# Side-chain preferences of a minibinder against a bacterial LTD domain-containing protein

The surface covered by the binder lay on a bacterial LTD domain-containing protein and comprised two patches, each a loop running into a helix. One mixed basic, aliphatic and small polar residues, while the other presented two aromatic side chains. All structures and binding outcomes described here came from computation, and none was measured.

Target sequence: MKSLKVTQGKPNPTGKDRLGSATPNSQLVGEWMDIKNSGTEDYLMAGIALQHVAYTAGYPNGIWTNVLNFTEGTLEVGKVVRIHSGSKPDFLSWEDQSGADFHVYTNGDYVWNNDKSDRPRIVSGGSDSVIDETMYDAYPPEGEILKRIGNKLE

Starting sequence of the 88-residue minibinder: MTIKEFAERVNEVTLEELKEFAESLNAEELKELHAALIKAMDDRWDEMEEEGASDEESKAQVDKKDAVMSVYGPVIYRKKLEEEARNQ

Here is the predicted structure of the unmutated complex.
């Protein structure tokens, strides 16, 4: 059985996101989502993507947006990959490192919605197949790791 | 010196002093230090915004937050690993 699940995430890390236009990488990497291989066989990750719903002036109802595209690698049974915003730092805090076997980085700005709900989902073939999808409510508590309960992170 | 008192001086202490202070704490106290440092630095950011900080001043202060985090992070990591080993 092949199964990938979004099992937990920290969409709203503690502290302010910016000073003016300057953004600390230590804050960016504190924002993340986990994908777990919850199946019984290893998962080839090439062609798998994590997505979320972005809200823009052109898309006030939201648009599915890629967070990270996997181009290679295997996620073994029971293993967790953590997808962080920002770039690979010299060191992750224990909270941001603990609970995942692999860490990957978007090399981009903030992703996860705070003043609106969001819907982390795993897709293959661009968006041809939805493997897993969950959601969290607007205003996720600052610094809180949300856990998967049913179809929701909370 | 309390964790709160130390954290309020984050913009005055050296990185070496920060590391020494962090080394004196256990894992639970380091969680408290983390929260207090974030608050102290964010409070300074609020003041800098009100004062009209330049882009260069803002970048320097943001880089300081990254430097502060990188100093005590390894200490937290080691102490948490030791704590988990004791609980198994």
């Amino acid at each position: 059985m092949k199964s990938l699940k979004v099992t937990q995430g920290k969409p709203n890390p503690t502290g302010k996101d910016r000073l003016g236009s300057a953004t600390p990488n230590s804050q960016l990497v504190g924002e993340w989502m986990d994908i777990k291989n919850s199946g019984t066989e290893d998962y080839l990750m090439a062609g798998i993507a994590l997505q979320h719903v972005a809200y823009t002036a052109g898309y006030p109802n939201g648009i599915w947006t890629n967070v990270l595209n996997f181009t290679e690698g295997t996620l073994e049974v029971g293993k967790v990959v953590r997808i962080h915003s920002g770039s690979k730092p010299d060191f992750l805090s224990w909270e941001d490192q603990s609970g995942a076997d692999f860490h990957v980085y978007t090399n981009g700005d903030y992703v996860w919605n705070n003043d609106k709900s969001d819907r982390p989902r795993i897709v293959s073939g661009g968006s041809d197949s939805v493997i897993d999808e969950t959601m969290y409510d607007a205003y996720p508590p600052e610094g809180e790791i949300l856990k998967r309960i049913g179809n929701k992170l909370e | 010196m309390t964790i709160k008192e130390f954290a309020e001086r984050v913009n005055e202490v050296t990185l070496e002093e920060l590391k020494e202070f962090a080394e004196s704490l256990n894992a639970e106290e380091l969680k408290e230090l983390h929260a207090a440092l974030i608050k102290a630095m964010d409070d300074r950011w609020d003041e800098m915004e009100e004062e009209g900080a330049s882009d260069e001043e803002s970048k320097a202060q943001v880089d300081k937050k990254d430097a502060v985090m990188s100093v005590y992070g390894p200490v937290i990591y080691r102490k948490k690993l030791e704590e988990e080993a004791r609980n198994q």

The first patch ran from target Thr14 to Gln27 and met binder helices 3 and 4, which surrounded target Leu19 and formed polar contacts with target Lys16, Asn25 and Ser26. The second, from target Phe91 to Gln97, met the later turns of helix 4. Each mutant was made by substitutions in the incumbent, the best binder design up to that point, and was compared with it.

## The target's Leu19 loop and Phe91 backbone

W45F/G73N, when compared with the starting design, produced far tighter predicted binding. Binder Gly73 had only grazed target Phe91, whereas Asn73 hydrogen-bonded to its backbone and lay against target Phe91, Leu92 and Ser93. Binder Phe45 kept the tryptophan's contacts with target Lys16, Arg18 and Leu19, but not Pro24. A short amide is well suited to exposed backbone, which may explain the gain, although neither substitution was tested alone. Both were carried forward in the new incumbent.

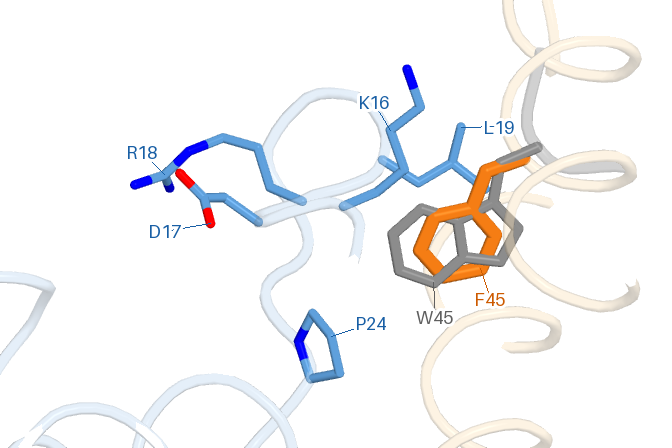
W45F beside target Lys16, Asp17, Arg18, Leu19 and Pro24, with the old side chain in gray, the new one in orange and target residues in blue. These views use one predicted model apiece and draw its polar contacts as dashes; the text counts only contacts that most of the models share.

In the F45T/Q61Y mutant, predicted recognition of the target was poorer. Binder Thr45 reached only target Leu19, giving up Lys16 and Arg18, while binder Tyr61 touched the same leucine as the glutamine had. Threonine was probably too short to cover the stretch of loop spanned by an aromatic ring.

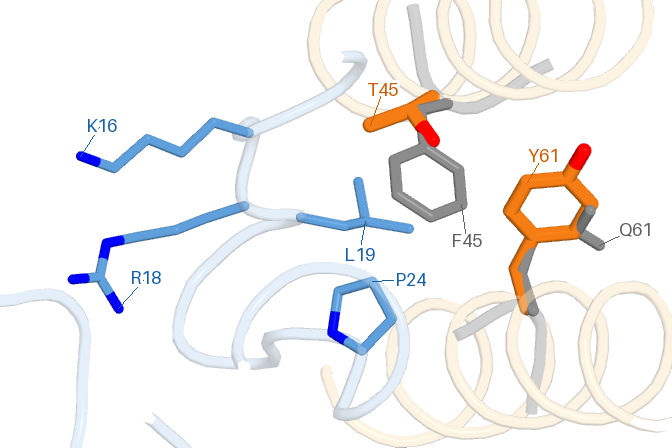
F45T and Q61Y with target Lys16, Arg18, Leu19 and Pro24.

The D42F/K65L mutant was dropped, as it was predicted to bind worse. Binder Phe42 lay against target Gly15, Asp17 and Gln27 but could not reproduce the aspartate's hydrogen bond to the backbone of target Lys16. That lysine also lost its contact with binder Phe45 and its salt bridge to binder Asp46. Since binder Leu65 still met target Pro24, the disruption around the lysine seemed the likelier cause.

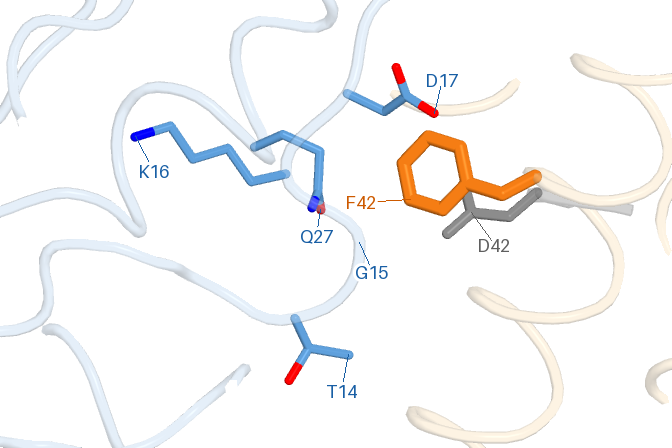
D42F among target Thr14, Gly15, Lys16, Asp17 and Gln27.

When the binder carried S58M/N73W, its predicted affinity fell steeply. No reliable arrangement of the complex emerged, so the new contacts were unknown. In the incumbent, binder Ser58 sat against target Leu19 and binder Asn73 bonded to the backbone of target Phe91, and either site may have lacked room for a much larger side chain.

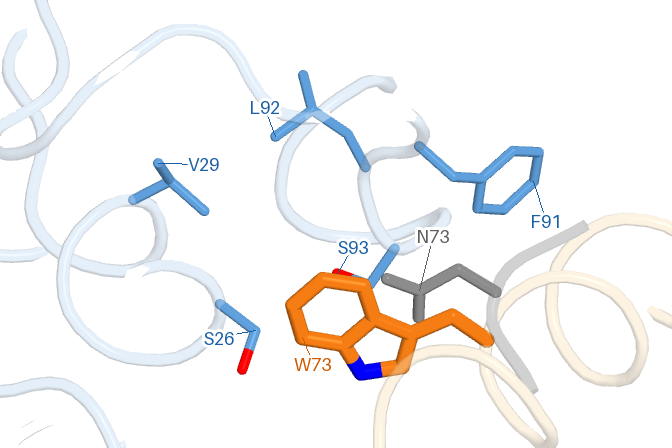
N73W with target Ser26, Val29, Phe91, Leu92 and Ser93.

The binder was next changed by E49G/L81E, and what followed was impairment of modelled binding. Binder Glu49 had rested on target Leu19 and binder Leu81 on target Trp94, but their replacements scarcely reached these partners. Reduced cover of the two hydrophobic side chains was a plausible cause, and glycine may also have destabilized helix 3.

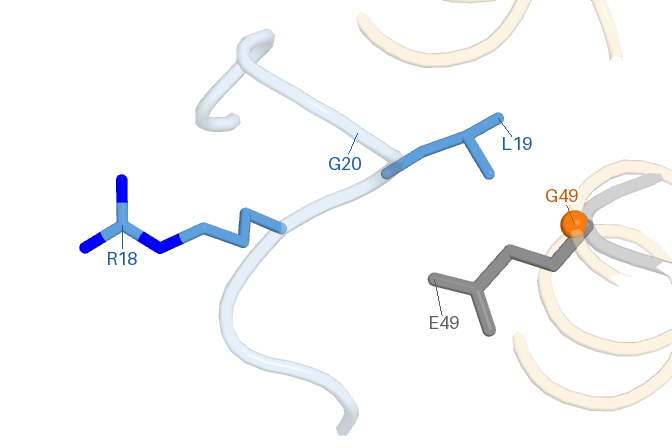
E49G near target Arg18, Leu19 and Gly20.

## The target surface from Thr14 to Gln27

Relative to the incumbent, K59Q/V62P produced much looser predicted binding. Binder position 59 remained marginal, but binder Pro62 met target Leu19 and Ala22 where valine had covered Ala22, Thr23 and Pro24. Although some contacts formed elsewhere, binder Phe45 lost target Lys16 and Arg18, and binder Met48 lost target Leu19. Proline cannot donate a helical backbone hydrogen bond, so distortion of helix 4 may have spread across the interface.

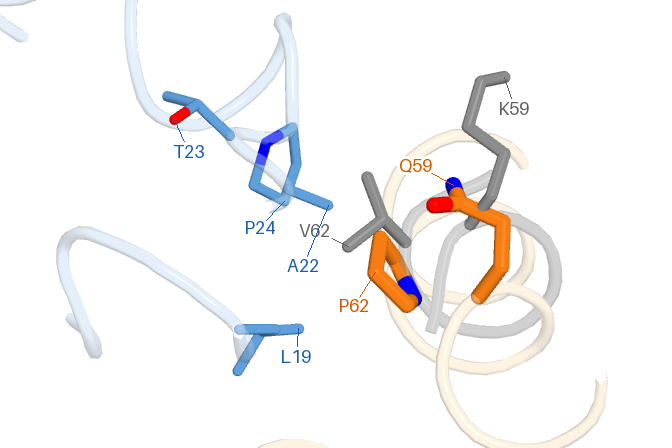
V62P and K59Q with target Leu19, Ala22, Thr23 and Pro24.

In the I38L/D46I mutant, computed recognition of the target was poorer. Binder Leu38 settled against target Thr14, which isoleucine had only brushed, while binder Ile46 replaced the salt bridge to target Lys16 with a nonpolar contact. New hydrogen bonds ran from binder Lys65 to target Gln27 and the Lys16 backbone, but the lost charge pairing may have outweighed these gains.

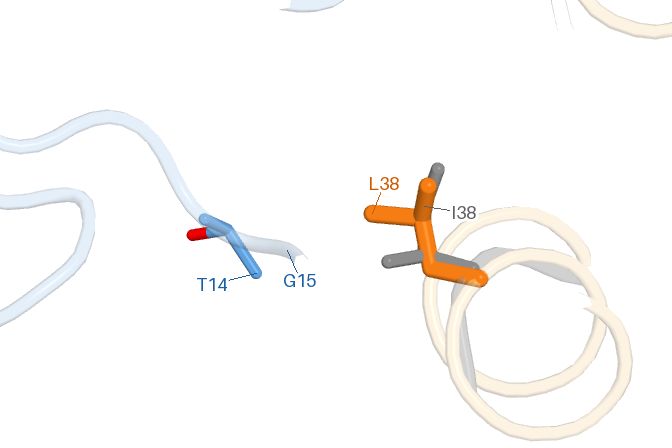
I38L beside target Thr14 and Gly15.

The D42A/D66F mutant was discarded, with far worse predicted binding. It could not be placed on the target with confidence. In the incumbent, binder Asp42 had hydrogen-bonded to the backbone of target Lys16, and binder Asp66 to the backbone of target Asn25 and Ser26 and to the Ser26 side chain. A carboxylate suits the free amide groups at the start of a helix, as found there, and neither new side chain could accept hydrogen bonds. Their separate costs were unresolved.

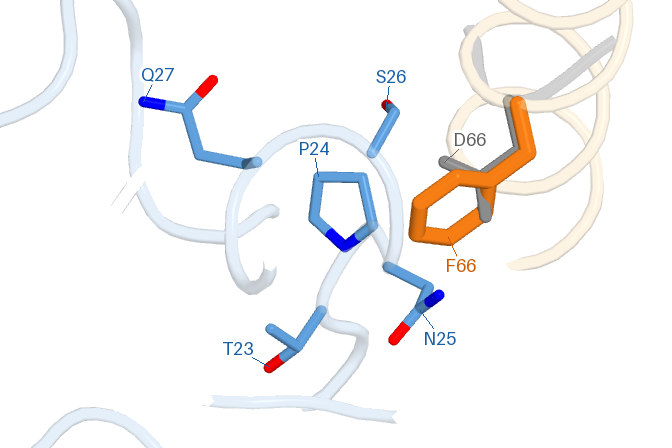
D66F, laid onto the earlier design's pose, with target Thr23, Pro24, Asn25, Ser26 and Gln27.

With D42W/Y77W in the binder, predicted affinity held about steady. Binder Trp42 lost the hydrogen bond to target Lys16 but stayed against Gly15 and Lys16 and reached target Glu142. Binder Trp77 retained target Trp94 and Gln97, adding contact with Phe91 and a hydrogen bond to the Leu92 backbone. Gains and losses may have cancelled, or both may have been small, and the incumbent was retained.

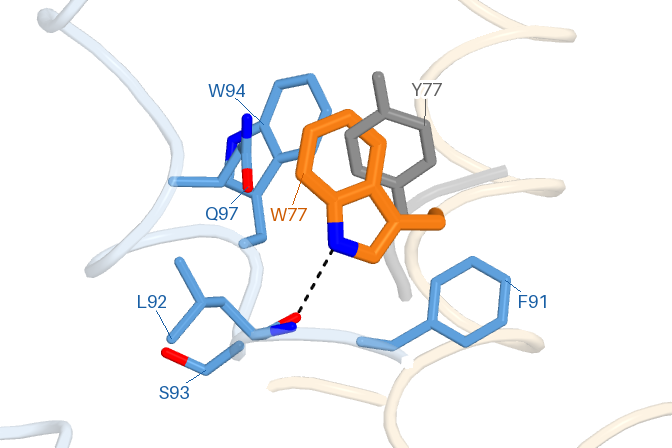
Y77W with target Phe91, Leu92, Ser93, Trp94 and Gln97.

## The contact face of binder helix 4

The change D55L/N73V was followed by severe impairment of predicted binding. Binder position 55 hardly met target Ser21 in either form. Binder Val73 touched only target Ser93, having lost Phe91, Leu92 and the backbone hydrogen bond. This seemed the probable cause, and a new bond from binder Glu49 to the backbone of target Gly20 did not rescue the mutant.

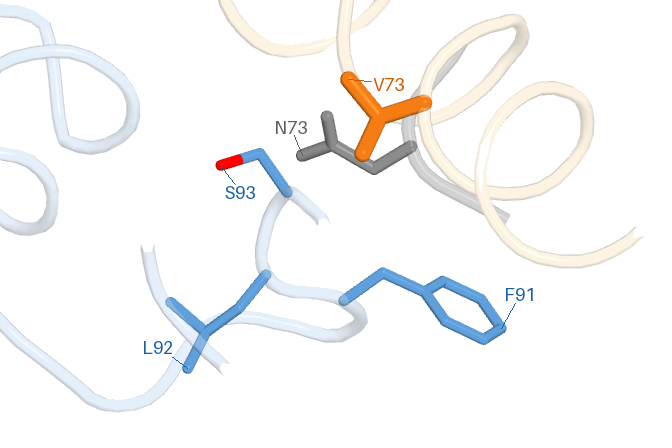
N73V beside target Phe91, Leu92 and Ser93.

D55K/K65G, set against the incumbent, produced roughly equivalent predicted binding and was not adopted. Binder Lys55 remained at the fringe near target Ser21, and binder Gly65 gave up the lysine's contact with target Pro24 without finding a stable alternative. Tolerance of a charge reversal together with the loss of a side chain suggested that neither original residue contributed much.

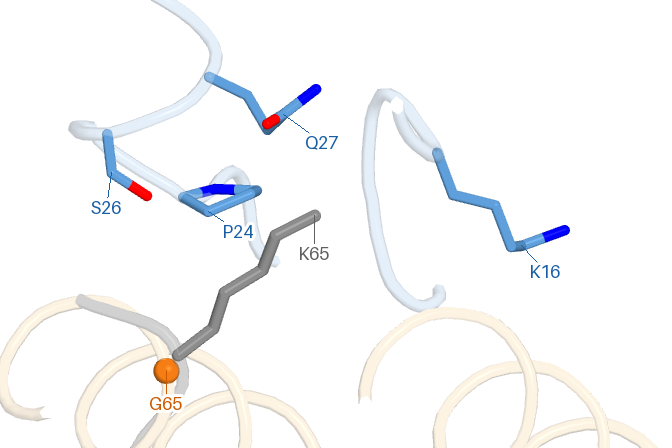
K65G with target Lys16, Pro24, Ser26 and Gln27.

In the V62M/K80I mutant, modelled recognition was far poorer, and no dependable binding geometry was found. Binder Val62 had fitted against target Ala22, Thr23 and Pro24, and binder Lys80 had lain along target Trp94. Methionine may have crowded the loop, or isoleucine may have matched the indole less well, but there were no contacts from which to decide.

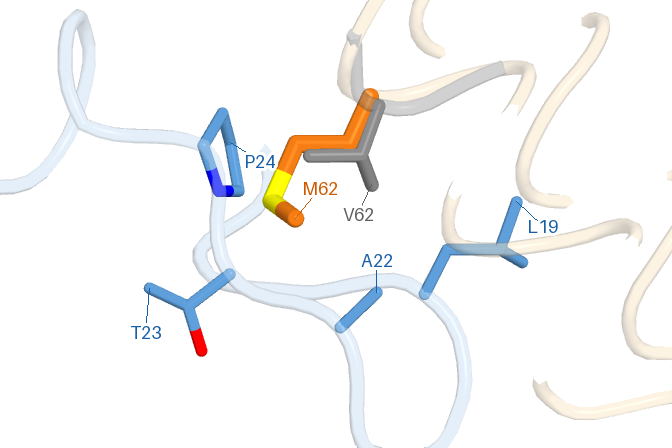
V62M, laid onto the earlier design's pose, with target Leu19, Ala22, Thr23 and Pro24.

The K65M/N73G mutant was rejected, being predicted to bind far worse. Binder Met65 kept target Pro24 and added Gln27, whereas the return to glycine at binder position 73 removed the backbone hydrogen bond and left only a glancing contact with target Phe91. Because binder Phe45 was still present, the result suggested that the asparagine had supplied much of the earlier gain.

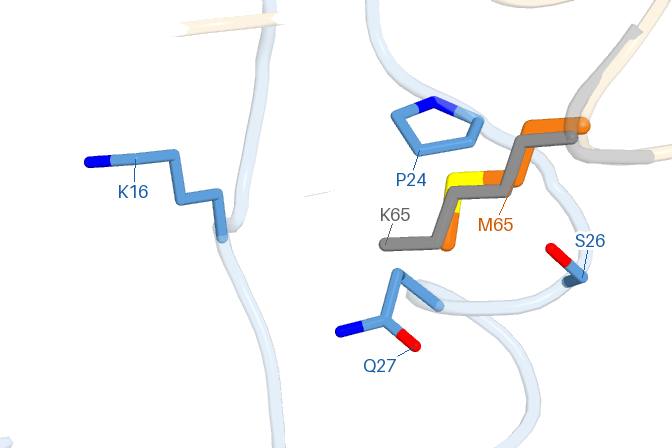
K65M with target Lys16, Pro24, Ser26 and Gln27.

When the binder carried I38K/N73V, its computed affinity fell sharply. Binder Lys38 gained a hydrogen bond to the backbone of target Thr14, but binder Val73 lost target Phe91 and only skimmed Leu92 and Ser93. Binder Leu81 and Glu84 also parted from target Trp94, consistent with the end of helix 4 loosening once the asparagine was gone.

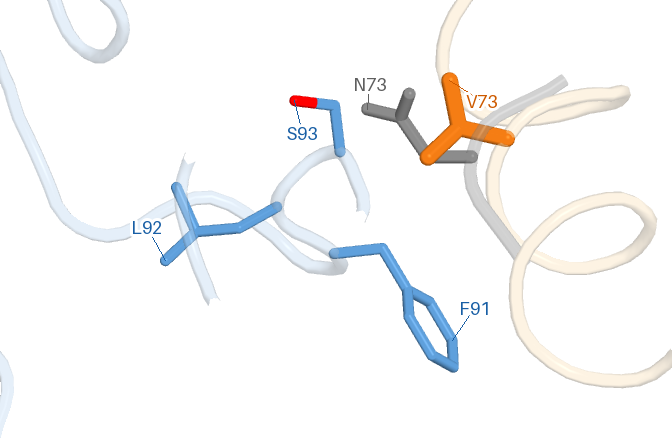
N73V with target Phe91, Leu92 and Ser93.

The binder was changed by S58L/P74D, and predicted binding was heavily impaired. Its position on the target was too uncertain for contacts to be read. Binder Pro74 had rested on target Phe91, whose ring would be a poor partner for a carboxylate. Leucine in place of binder Ser58 might also have crowded target Leu19, as proposed for methionine.

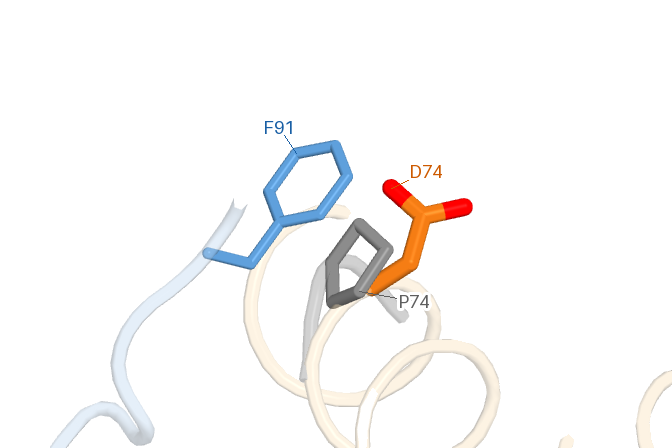
P74D beside target Phe91.

## Packing around target Trp94 and Leu19

S58A/K80F produced looser predicted binding than the incumbent. Binder Ala58 still met target Leu19, binder Phe80 still met target Trp94, and binder Asp46 gained packing against target Lys16. The contacts therefore did not explain the decline.

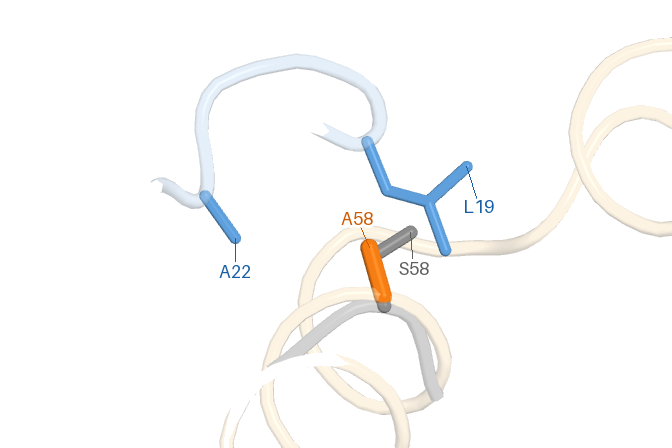
S58A near target Leu19 and Ala22.

In the K65W/Y77V mutant, predicted recognition of the target was better, and both substitutions passed into a new incumbent. Binder Trp65 only brushed target Pro24, Ser26 and Gln27, where lysine had rested on Pro24, and binder Val77 kept target Trp94 but lost Gln97. These sparser contacts did not account for the gain. Elsewhere, binder Ile38 settled against target Thr14 and binder Asp46 against target Lys16, but the same shifts had accompanied D55K/K65G without benefit.

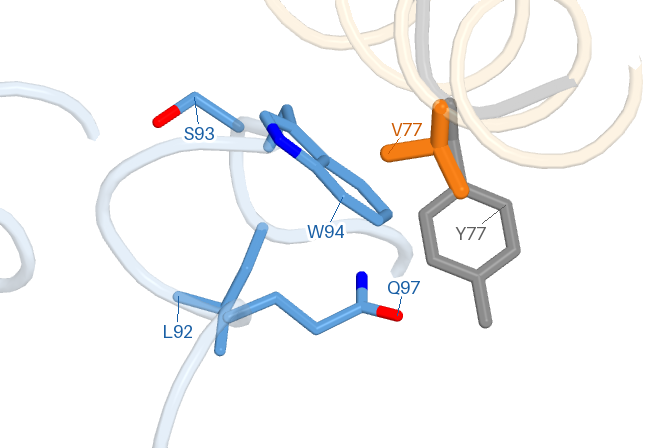
Y77V with target Leu92, Ser93, Trp94 and Gln97.

The F45W/N73M mutant was dropped, with far worse predicted binding than this new incumbent. Binder Trp45 kept the phenylalanine's partners and regained target Pro24, but binder Met73 touched only target Ser93 and made no bond to the Phe91 backbone. Packing against target Lys16, Thr23 and Asn25 also thinned elsewhere. The decline matched that of every other mutant that replaced binder Asn73, although a cost from the tryptophan could not be excluded.

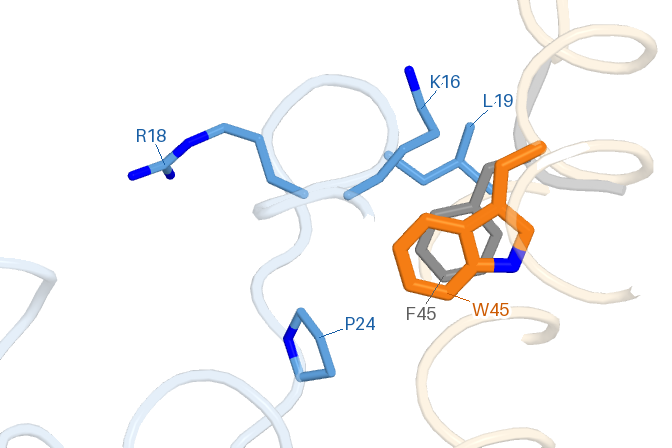
F45W with target Lys16, Arg18, Leu19 and Pro24.

## The interface as a whole

The best design overall carried W45F/K65W/G73N/Y77V. It was predicted to bind far better than the starting design, and its interface was modelled with confidence.

Final sequence: MTIKEFAERVNEVTLEELKEFAESLNAEELKELHAALIKAMDDRFDEMEEEGASDEESKAQVDKWDAVMSVYNPVIVRKKLEEEARNQ

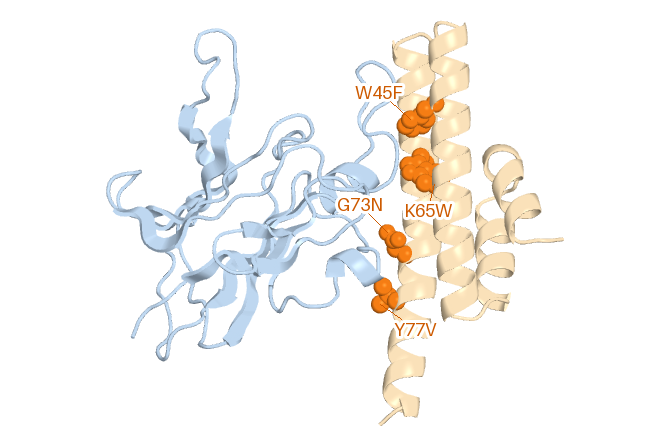
The whole final complex, with the target in pale blue, the binder in pale orange and the side chains that differ from the start as orange spheres.

The predictions favored a binder that met the target's exposed backbone with short polar side chains. The evidence was strongest for binder Asn73 against target Phe91, since mutants replacing it with glycine, valine, methionine or tryptophan all fared far worse. Binder Asp66 appeared to serve similarly at target Asn25 and Ser26. At target Lys16, binder Asp42 bonded to the backbone while binder Asp46 and Glu49 paired with the charge, though tryptophan at position 42 was tolerated alongside Y77W. Because substitutions came in pairs, each of these assignments remained an inference.

Around these polar contacts, the favored binder had an aromatic ring at position 45 across target Lys16, Arg18 and Leu19, a small serine at 58 beside target Leu19, and a compact valine at 62 against target Ala22 to Pro24. Binder Pro74 met target Phe91, and binder Ile76, Val77, Lys80, Leu81 and Glu84 surrounded target Trp94. Binder positions 55, 65 and 77 showed room for variation, with Trp65 and Val77 favored together. The predictions argued against removing the hydrogen-bonding groups at binder positions 66 and 73 or the charge at 46, shortening 45 or 49, enlarging 58 or 62, introducing proline at 62, and placing new acidic residues against the target's aromatic rings.